# Design review: a nanobody against RelE

The target is the bacterial addiction module toxin RelE: MSYKVITLSYFDKQAKRLVKKYPSLKQELISLIESLQNNPTQGVGIGNNCFKIRIAIASKGKGKRGGARIISHVHIDKEKVYLLSMYDKAEQENISDLQIKALLNLIH

The starting nanobody (VHH), numbered sequentially along its chain: EVKLVESGGGLVQPGGSLRLSCAASGSISSFFNWGWYRQTPGKQRDLVADIIGSSLAFYGDSVKGRFTISRDNTKNTVYLQMNSLKPEDTAVYYCYGLSGDSKGYWGQGTQVTVSS

In silico complex, binder last:
């Protein structure tokens, strides 16, 4: 019925750093994970059942365009959503297809 | 239905260690945010540590490097390993879980006292 949200260690390291820099992101993550359990395909599709989700960084004042990005992968058969990567748009413009594929190889 | 039961609190000397456990019972399963808060009289409950999702852990500033949170889904239990305890860590420690039904659940609390 609902999806289980799983975070990779790569995502965890990125999220810990960003939440330290921007504490408001922790509540945004909690809210996103809650919503993903019932609505797993949020964001813009980028292939391989992966999605790019934008979240705002309240302290930056630029809304979602200047905020953080989360890359997800939805595994419909297992009812799981994997959070692969989280990055600040100001520090990283995008994530490459090669990096996405490398992260997908960590999922069994 | 869902109940959270803490254990492992007690009296310990400064520099000592304790391990808190919080077992979930009833129709459990998918706490997507699960962890520990603590409270001293007259103050709000403060985050000690929590896990978001399967493994993403956060810690309060005063406990980083000394405390470690973990969860064991096969036992439906979350643990708090507390090392290098200080008198300032004296508090009632509460387990908190936020489940997939958007309900938050609190345990009854366990007293931790760090005193020589």
């Amino acid at each position: 019925m609902s999806y289980k949200v799983i975070t990779l260690s790569y995502f965890d390291k990125q999220a810990k750093r960003l939440v330290k820099k921007y504490p408001s992101l922790k509540q945004e993550l909690i809210s996103l994970i809650e919503s993903l359990q019932n609505n797993p395909t949020q964001g813009v599709g980028i292939g391989n059942n992966c999605f790019k989700i934008r979240i705002a960084i309240a302290s930056k004042g630029k809304g979602k365009r200047g905020g953080a990005r989360i890359i997800s992968h939805v595994h419909i058969d297992k009812e799981k959503v994997y959070l692969l990567s989280m990055y600040d748009k100001a520090e990283q413009e995008n994530i490459s297809d090669l990096q996405i594929k490398a992260l997908l190889n960590l999922i069994h | 239905e869902v109940k959270l039961v803490e254990s492992g609190g007690g009296l310990v000397q400064p520099g000592g260690s304790l391990r808190l456990s919080c077992a979930a019972s009833g129709s459990i399963s998918s706490f997507f945010n699960w962890g520990w808060y603590r409270q001293t009289p007259g103050k709000q409950r403060d985050l000690v540590a929590d896990i978001i999702g399967s493994s993403l852990a956060f810690y309060g500033d005063s406990v980083k490097g000394r405390f470690t949170i973990s969860r064991d889904n096969t036992k439906n239990t979350v643990y708090l390993q507390m090392n290098s305890l200080k008198p300032e860590d004296t508090a009632v420690y509460y387990c908190y879980g936020l489940s997939g039904d958007s309900k938050g659940y609190w345990g009854q609390g366990t007293q931790v006292t760090v005193s020589s």

Every structure and binding effect described here is computed rather than measured.

## The CDR2 charge pair and neighbouring CDR1

The first mutant is D50->K, at a CDR2 aspartate that forms a salt bridge with target K26. In the prediction it looks like a far worse binder than the starting design. No reliable pose emerges, probably because an attraction becomes a repulsion between two lysines.

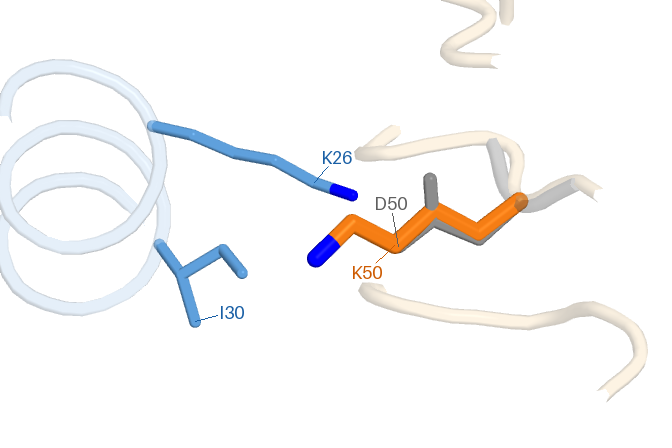
D50->K laid onto the earlier pose near target K26 and I30, with the old side chain gray, the new one orange and target residues blue. Throughout, dashed lines are the polar contacts of just the one model drawn; a bond that most other predictions lack is treated as absent in the text.

N33->I replaces a CDR1 asparagine that only grazes target I30. Given this edit, the model expects greatly diminished binding. It cannot place the nanobody with confidence, and so faint an original contact does not explain the loss.

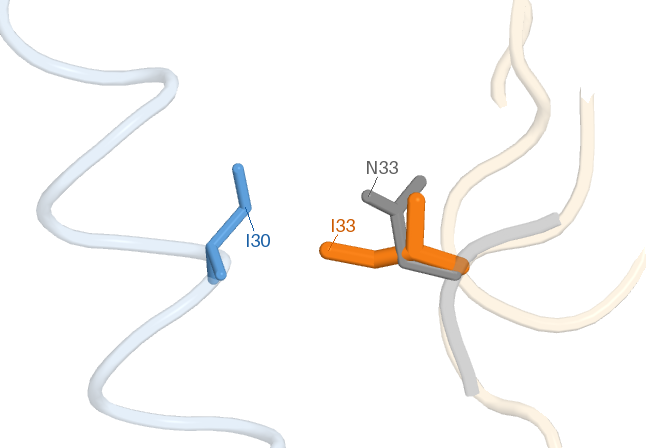
N33->I beside target I30.

In F32->I + S99->D + K103->R, the old phenylalanine rests against target I30, I33, E34 and Q37, while the two CDR3 residues have no stable contact. This mutant is predicted to bind about as avidly as the running best, which remains the starting design. Binder I32 keeps the same partners, suggesting that the ring is dispensable. The backbones of binder S30 and S102 gain hydrogen bonds to target Q37 and E34 respectively, while binder I52 loses target I33.

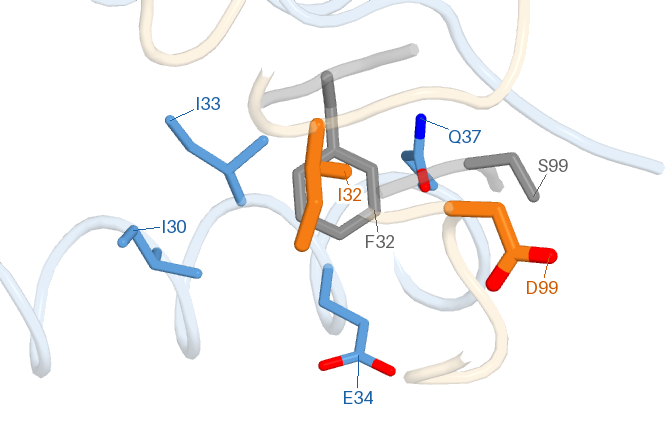
F32->I and S99->D, with target I30, I33, E34 and Q37.

D50->E lengthens the acid paired with target K26 by one carbon. The prediction here is looser binding. The charge is preserved, yet the pose becomes uncertain, so the site seems to need aspartate's shorter reach too.

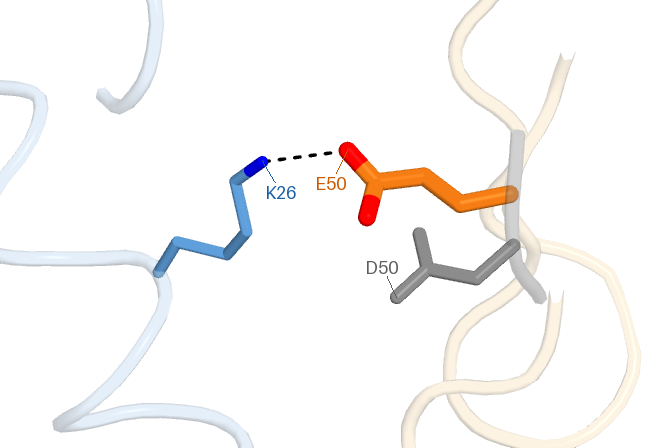
D50->E beside target K26.

## The target's strand and helix face

S54->E changes a CDR2 serine that lies against target I6 and hydrogen-bonds to the backbone of target T7. As modelled, it looks like neither a better nor a worse binder than the running best, and is not kept. The glutamate forms a salt bridge with target K4, but the serine's contacts disappear, as do the hydrogen bonds from binder S55 to target T7. Gain and loss plausibly cancel.

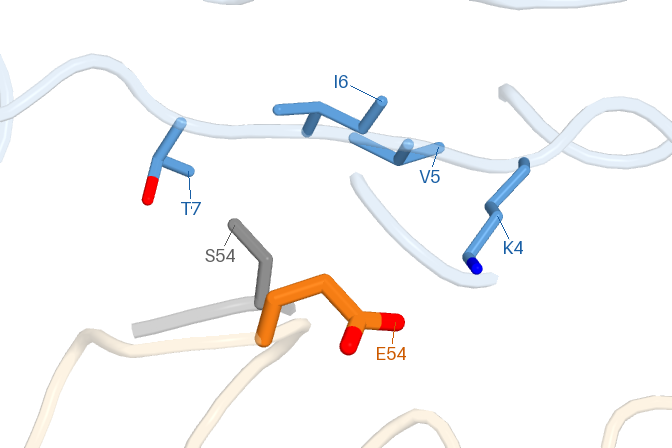
S54->E with target K4, V5, I6 and T7.

F32->H + I52->F + L56->I alters three packing residues: F32 on target I30, I33, E34 and Q37; I52 on target K26, I30 and I33; and L56 on target D12, A15 and K16. With these edits, the model expects much weaker binding. No dependable pose remains. Added polarity at 32, bulk at 52 or altered branching at 56 could each be responsible.

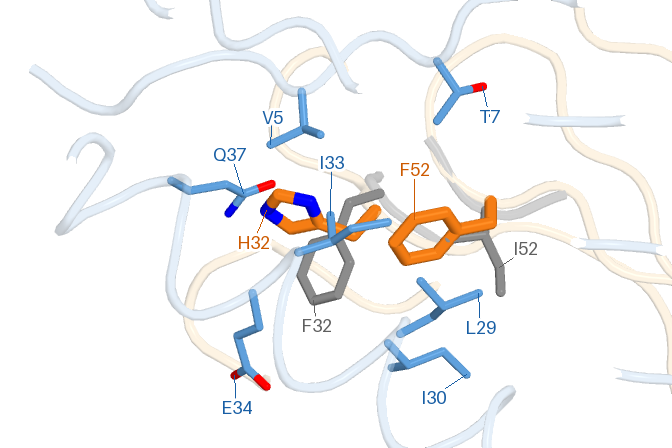
F32->H and I52->F laid onto the earlier pose, with target residues including I30, I33, E34 and Q37.

F32->I + S54->E pairs two earlier edits, replacing the ring on the target's I30–Q37 helix face and the serine at target I6 and T7. This binder is predicted to bind more avidly, and becomes the running best. Binder I32 sits against target I33 and E34, binder E54 pairs with target K4, and the binder's S102 backbone bonds to target E34. Binder I52 loses target I33, and binder S55 loses target T7. Neither edit brought a gain in its earlier setting, so the benefit may depend on the combination.

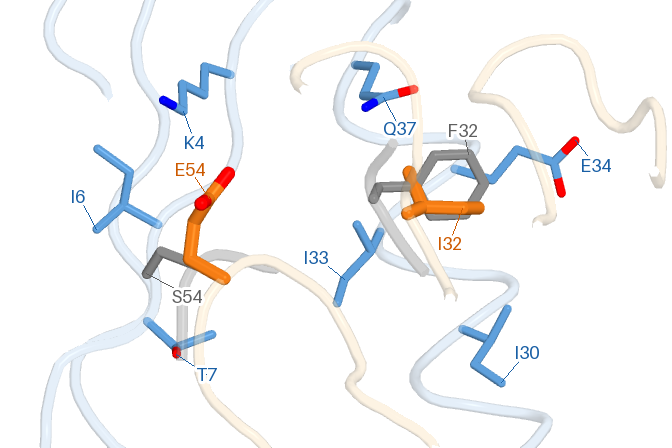
F32->I + S54->E, with target residues including K4, T7, I33 and E34.

I52->Y puts a phenol where isoleucine meets target K26 and I30. For this edit, the computed binding is far looser. The model finds no convincing pose, and the ring is probably too large for the space.

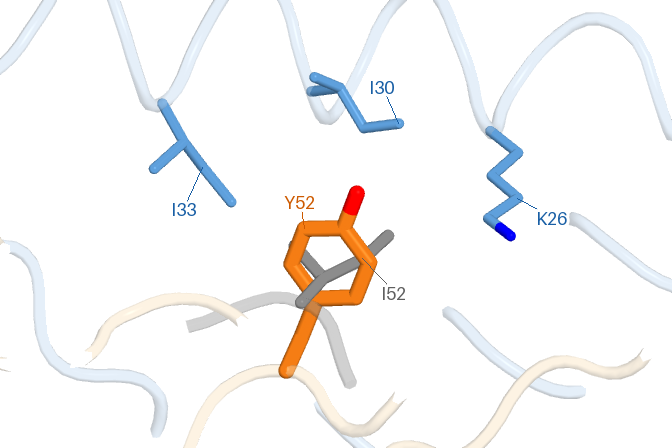
I52->Y near target K26, I30 and I33.

In I32->A + L56->D + S102->Y, the old I32 touches target I33 and E34, L56 touches target D12, A15 and K16, and S102 hydrogen-bonds to target E34. The modelled mutant looks like a far worse binder than the running best. Its placement is unresolved. Alanine offers less packing surface and aspartate may repel target D12, but neither effect is isolated.

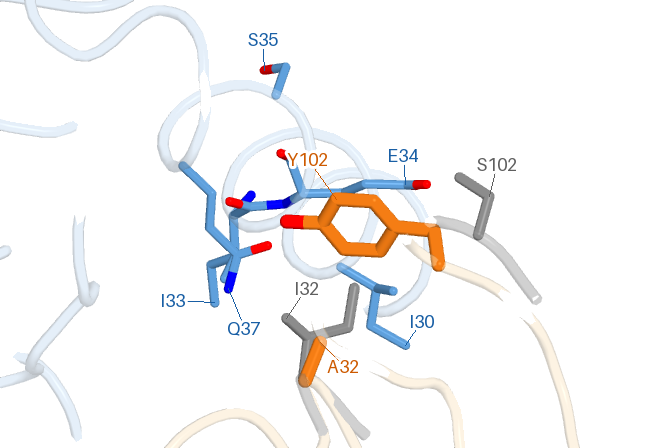
S102->Y and I32->A laid onto the earlier pose, with target I30, I33, E34, S35 and Q37.

Next comes N33->I + G53->L + K103->R. Binder N33 now rests on target I30, while G53 and K103 make no lasting contact. Given these edits, the model expects improved binding, and all three are carried forward. Binder I33 stays on target I30, and the new L53 reaches target V5 and I33. Binder I32 regains target Q37, while E54 lets go of target K4. Leucine bridging hydrophobic residues of the strand and helix is an attractive explanation, though it is never tested alone. N33->I, damaging by itself in the starting design, is tolerated in this setting.

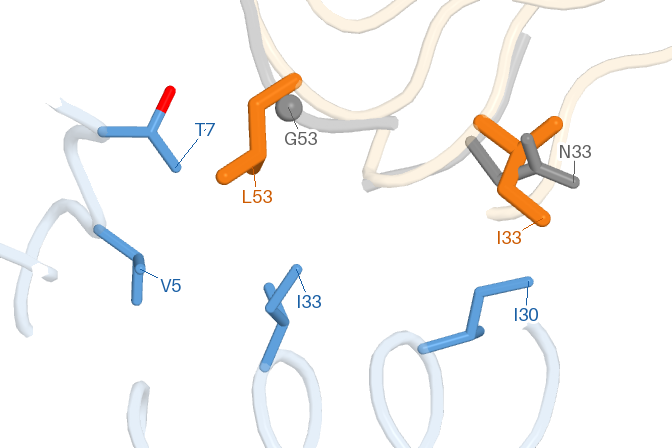
G53->L and N33->I, with target V5, T7, I30 and I33.

## CDR2 along the target's D12–V19 stretch

F58->Y adds a hydroxyl to the ring lying against target V19 and K26. The mutant is expected to bind much less avidly than the running best. It has no trustworthy pose, perhaps because the hydroxyl would be crowded or buried without a partner.

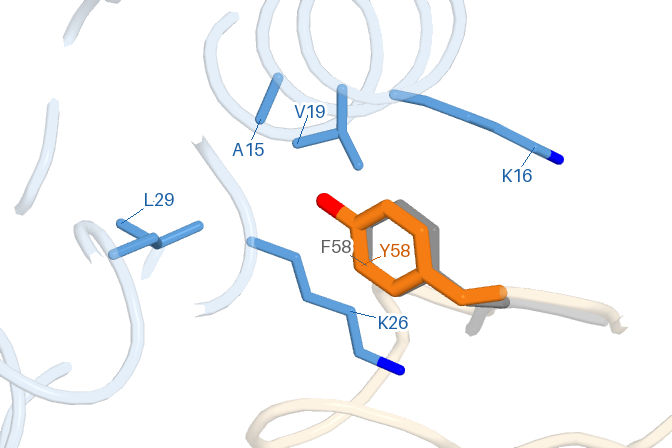
F58->Y among target A15, K16, V19, K26 and L29.

L56->V shortens the side chain that covers target D12, A15 and K16. Here the prediction is far looser binding. The pose is again uncertain. Valine branches closer to the backbone and probably cannot fill the same space, which fits the losses in the mutants carrying isoleucine or aspartate here.

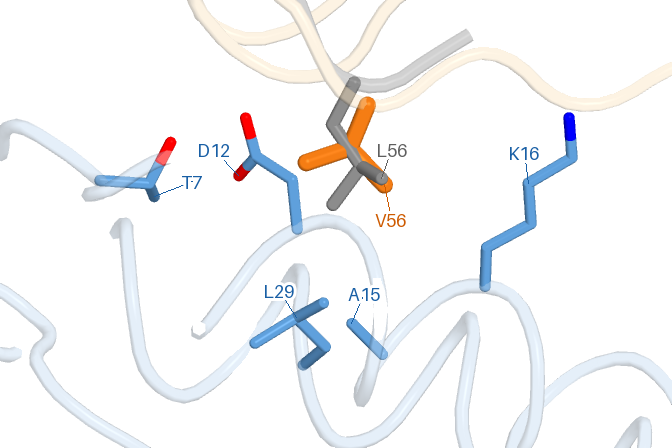
L56->V with target T7, D12, A15, K16 and L29.

## The three loops and the interface margins

I32->L + G100->A + S102->Y changes I32, which contacts target I33, E34 and Q37; G100, which brushes target E34 and Q37; and S102, whose side chain and backbone both bond to target E34. In the model this looks like a worse binder than the running best. Binder L32 keeps only target E34, and A100 remains marginal. Y102 trades serine's bonds for one to target Q27 and packing against target I30 and E34. The new contacts apparently do not repay those lost.

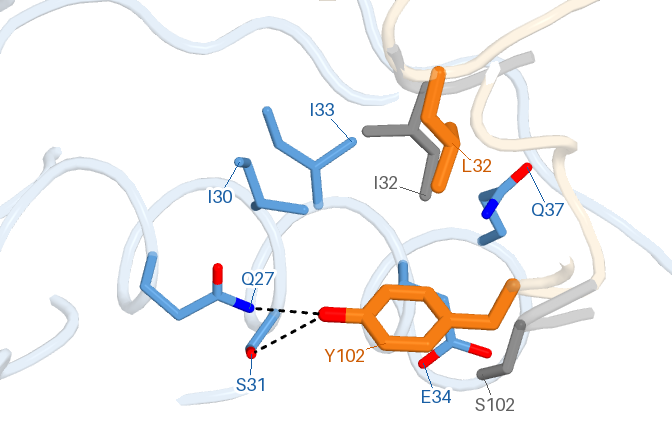
I32->L and S102->Y, with target residues including Q27, I30, I33 and E34.

A57->I enlarges a CDR2 residue that just skims target K16. With this edit, the model expects stronger binding, and the mutant becomes the running best. Isoleucine also only skims target K16, so contacts do not explain the gain. Its preference for an extended backbone might steady the neighbouring L56 and F58.

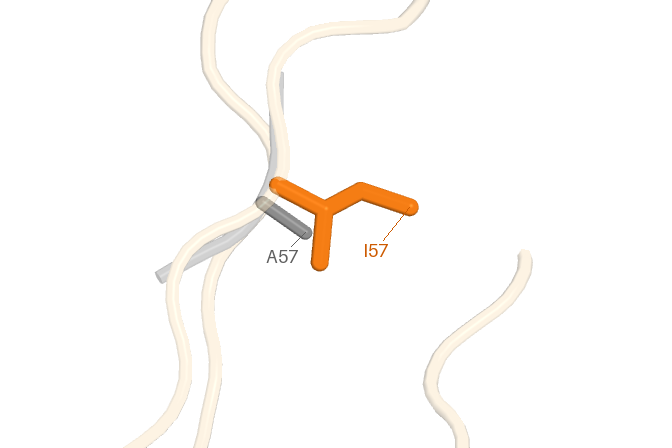
A57->I, with no target residue close enough to draw.

I32->Y + F58->Y replaces the isoleucine on target I33 and E34 and the phenylalanine on target K16, V19 and K26. This binder is predicted to bind far less avidly than the running best. No credible pose is found. F58->Y was already very costly alone, so little can be concluded about tyrosine at 32.

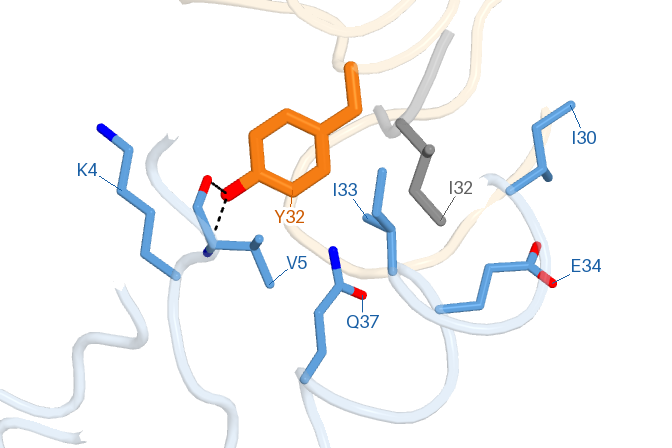
I32->Y with target K4, V5, I30, I33, E34 and Q37.

I52->R changes the isoleucine against target K26 and I30 to a long, charged residue. For this mutant, modelled binding is much looser. The nanobody has no settled placement. Repulsion from target K26 may contribute, but excess size would also account for the losses with tyrosine and, among other edits, phenylalanine.

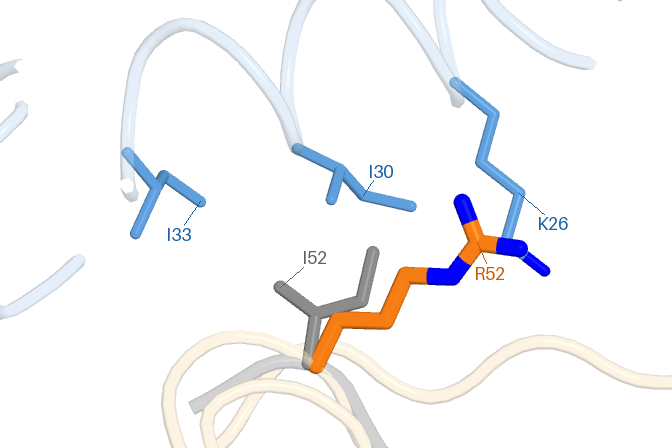
I52->R laid onto the earlier pose near target K26, I30 and I33.

W34->L shrinks a CDR1 tryptophan that has no consistent target contact. Computationally it looks like a better binder than the running best, and it is kept. Leucine makes no steady contact either, but the backbone of binder G100 gains a hydrogen bond to target Q37. The smaller residue may let CDR3 settle differently.

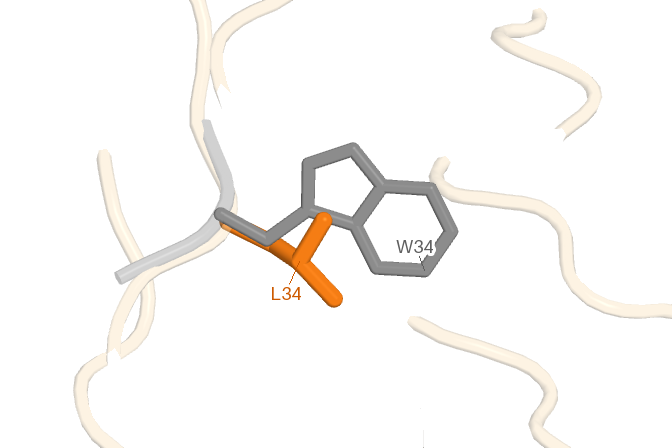
W34->L, with no target residue near enough to be shown.

F58->Y + L98->F edits the ring on target V19 and K26 and a CDR3 leucine in glancing contact with target I30 and E34. Given the pair, the model expects sharply diminished binding. As with every mutant carrying Y58, the pose is unreliable, which leaves the effect of F98 unknown.

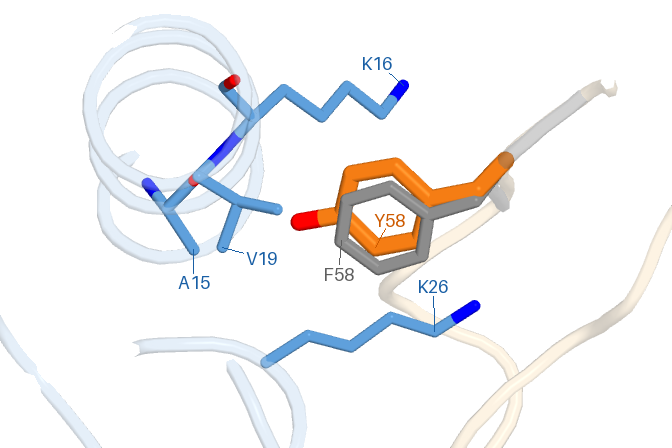
F58->Y laid onto the earlier pose with target A15, K16, V19 and K26.

## The interface as a whole

The best design carries F32->I + N33->I + W34->L + G53->L + S54->E + A57->I + K103->R. It is predicted to bind far better than the start, with a confidently modelled interface.

Its sequence: EVKLVESGGGLVQPGGSLRLSCAASGSISSFIILGWYRQTPGKQRDLVADIILESLIFYGDSVKGRFTISRDNTKNTVYLQMNSLKPEDTAVYYCYGLSGDSRGYWGQGTQVTVSS

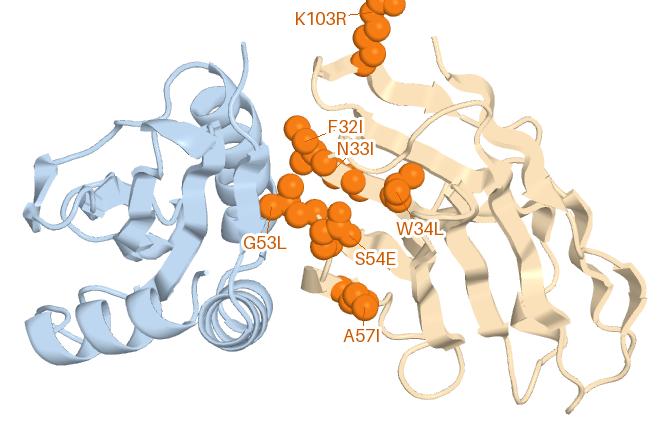
The final complex, with the target pale blue, the binder pale orange and side chains that differ from the start as orange spheres.

The predictions favor closely fitted hydrophobic side chains around a salt bridge from binder D50 to target K26. In CDR2, that means keeping the short acid at 50, isoleucine at 52 against target K26 and I30, leucine at 56 against target D12, A15 and K16, and phenylalanine at 58 against target V19 and K26.

Aliphatic residues at binder 32, 33 and 53 cover target V5, I30 and I33, although their support comes only from combined edits. Small residues supply the hydrogen bonds: S55 to target T7 and D12, the G100 backbone to target Q37, and S102 to target E34. Binder I57 and L34 are favored despite little or no direct contact, whereas the salt bridge to target K4 appears dispensable. Framework K64 lies near target K20, a possible repulsion that remains untested.

The predictions argue against reversing or lengthening the acid at binder 50, placing large side chains at 52, shortening 56, or adding a hydroxyl at 58. At 50, 56 and 58, even a conservative edit weakens predicted binding.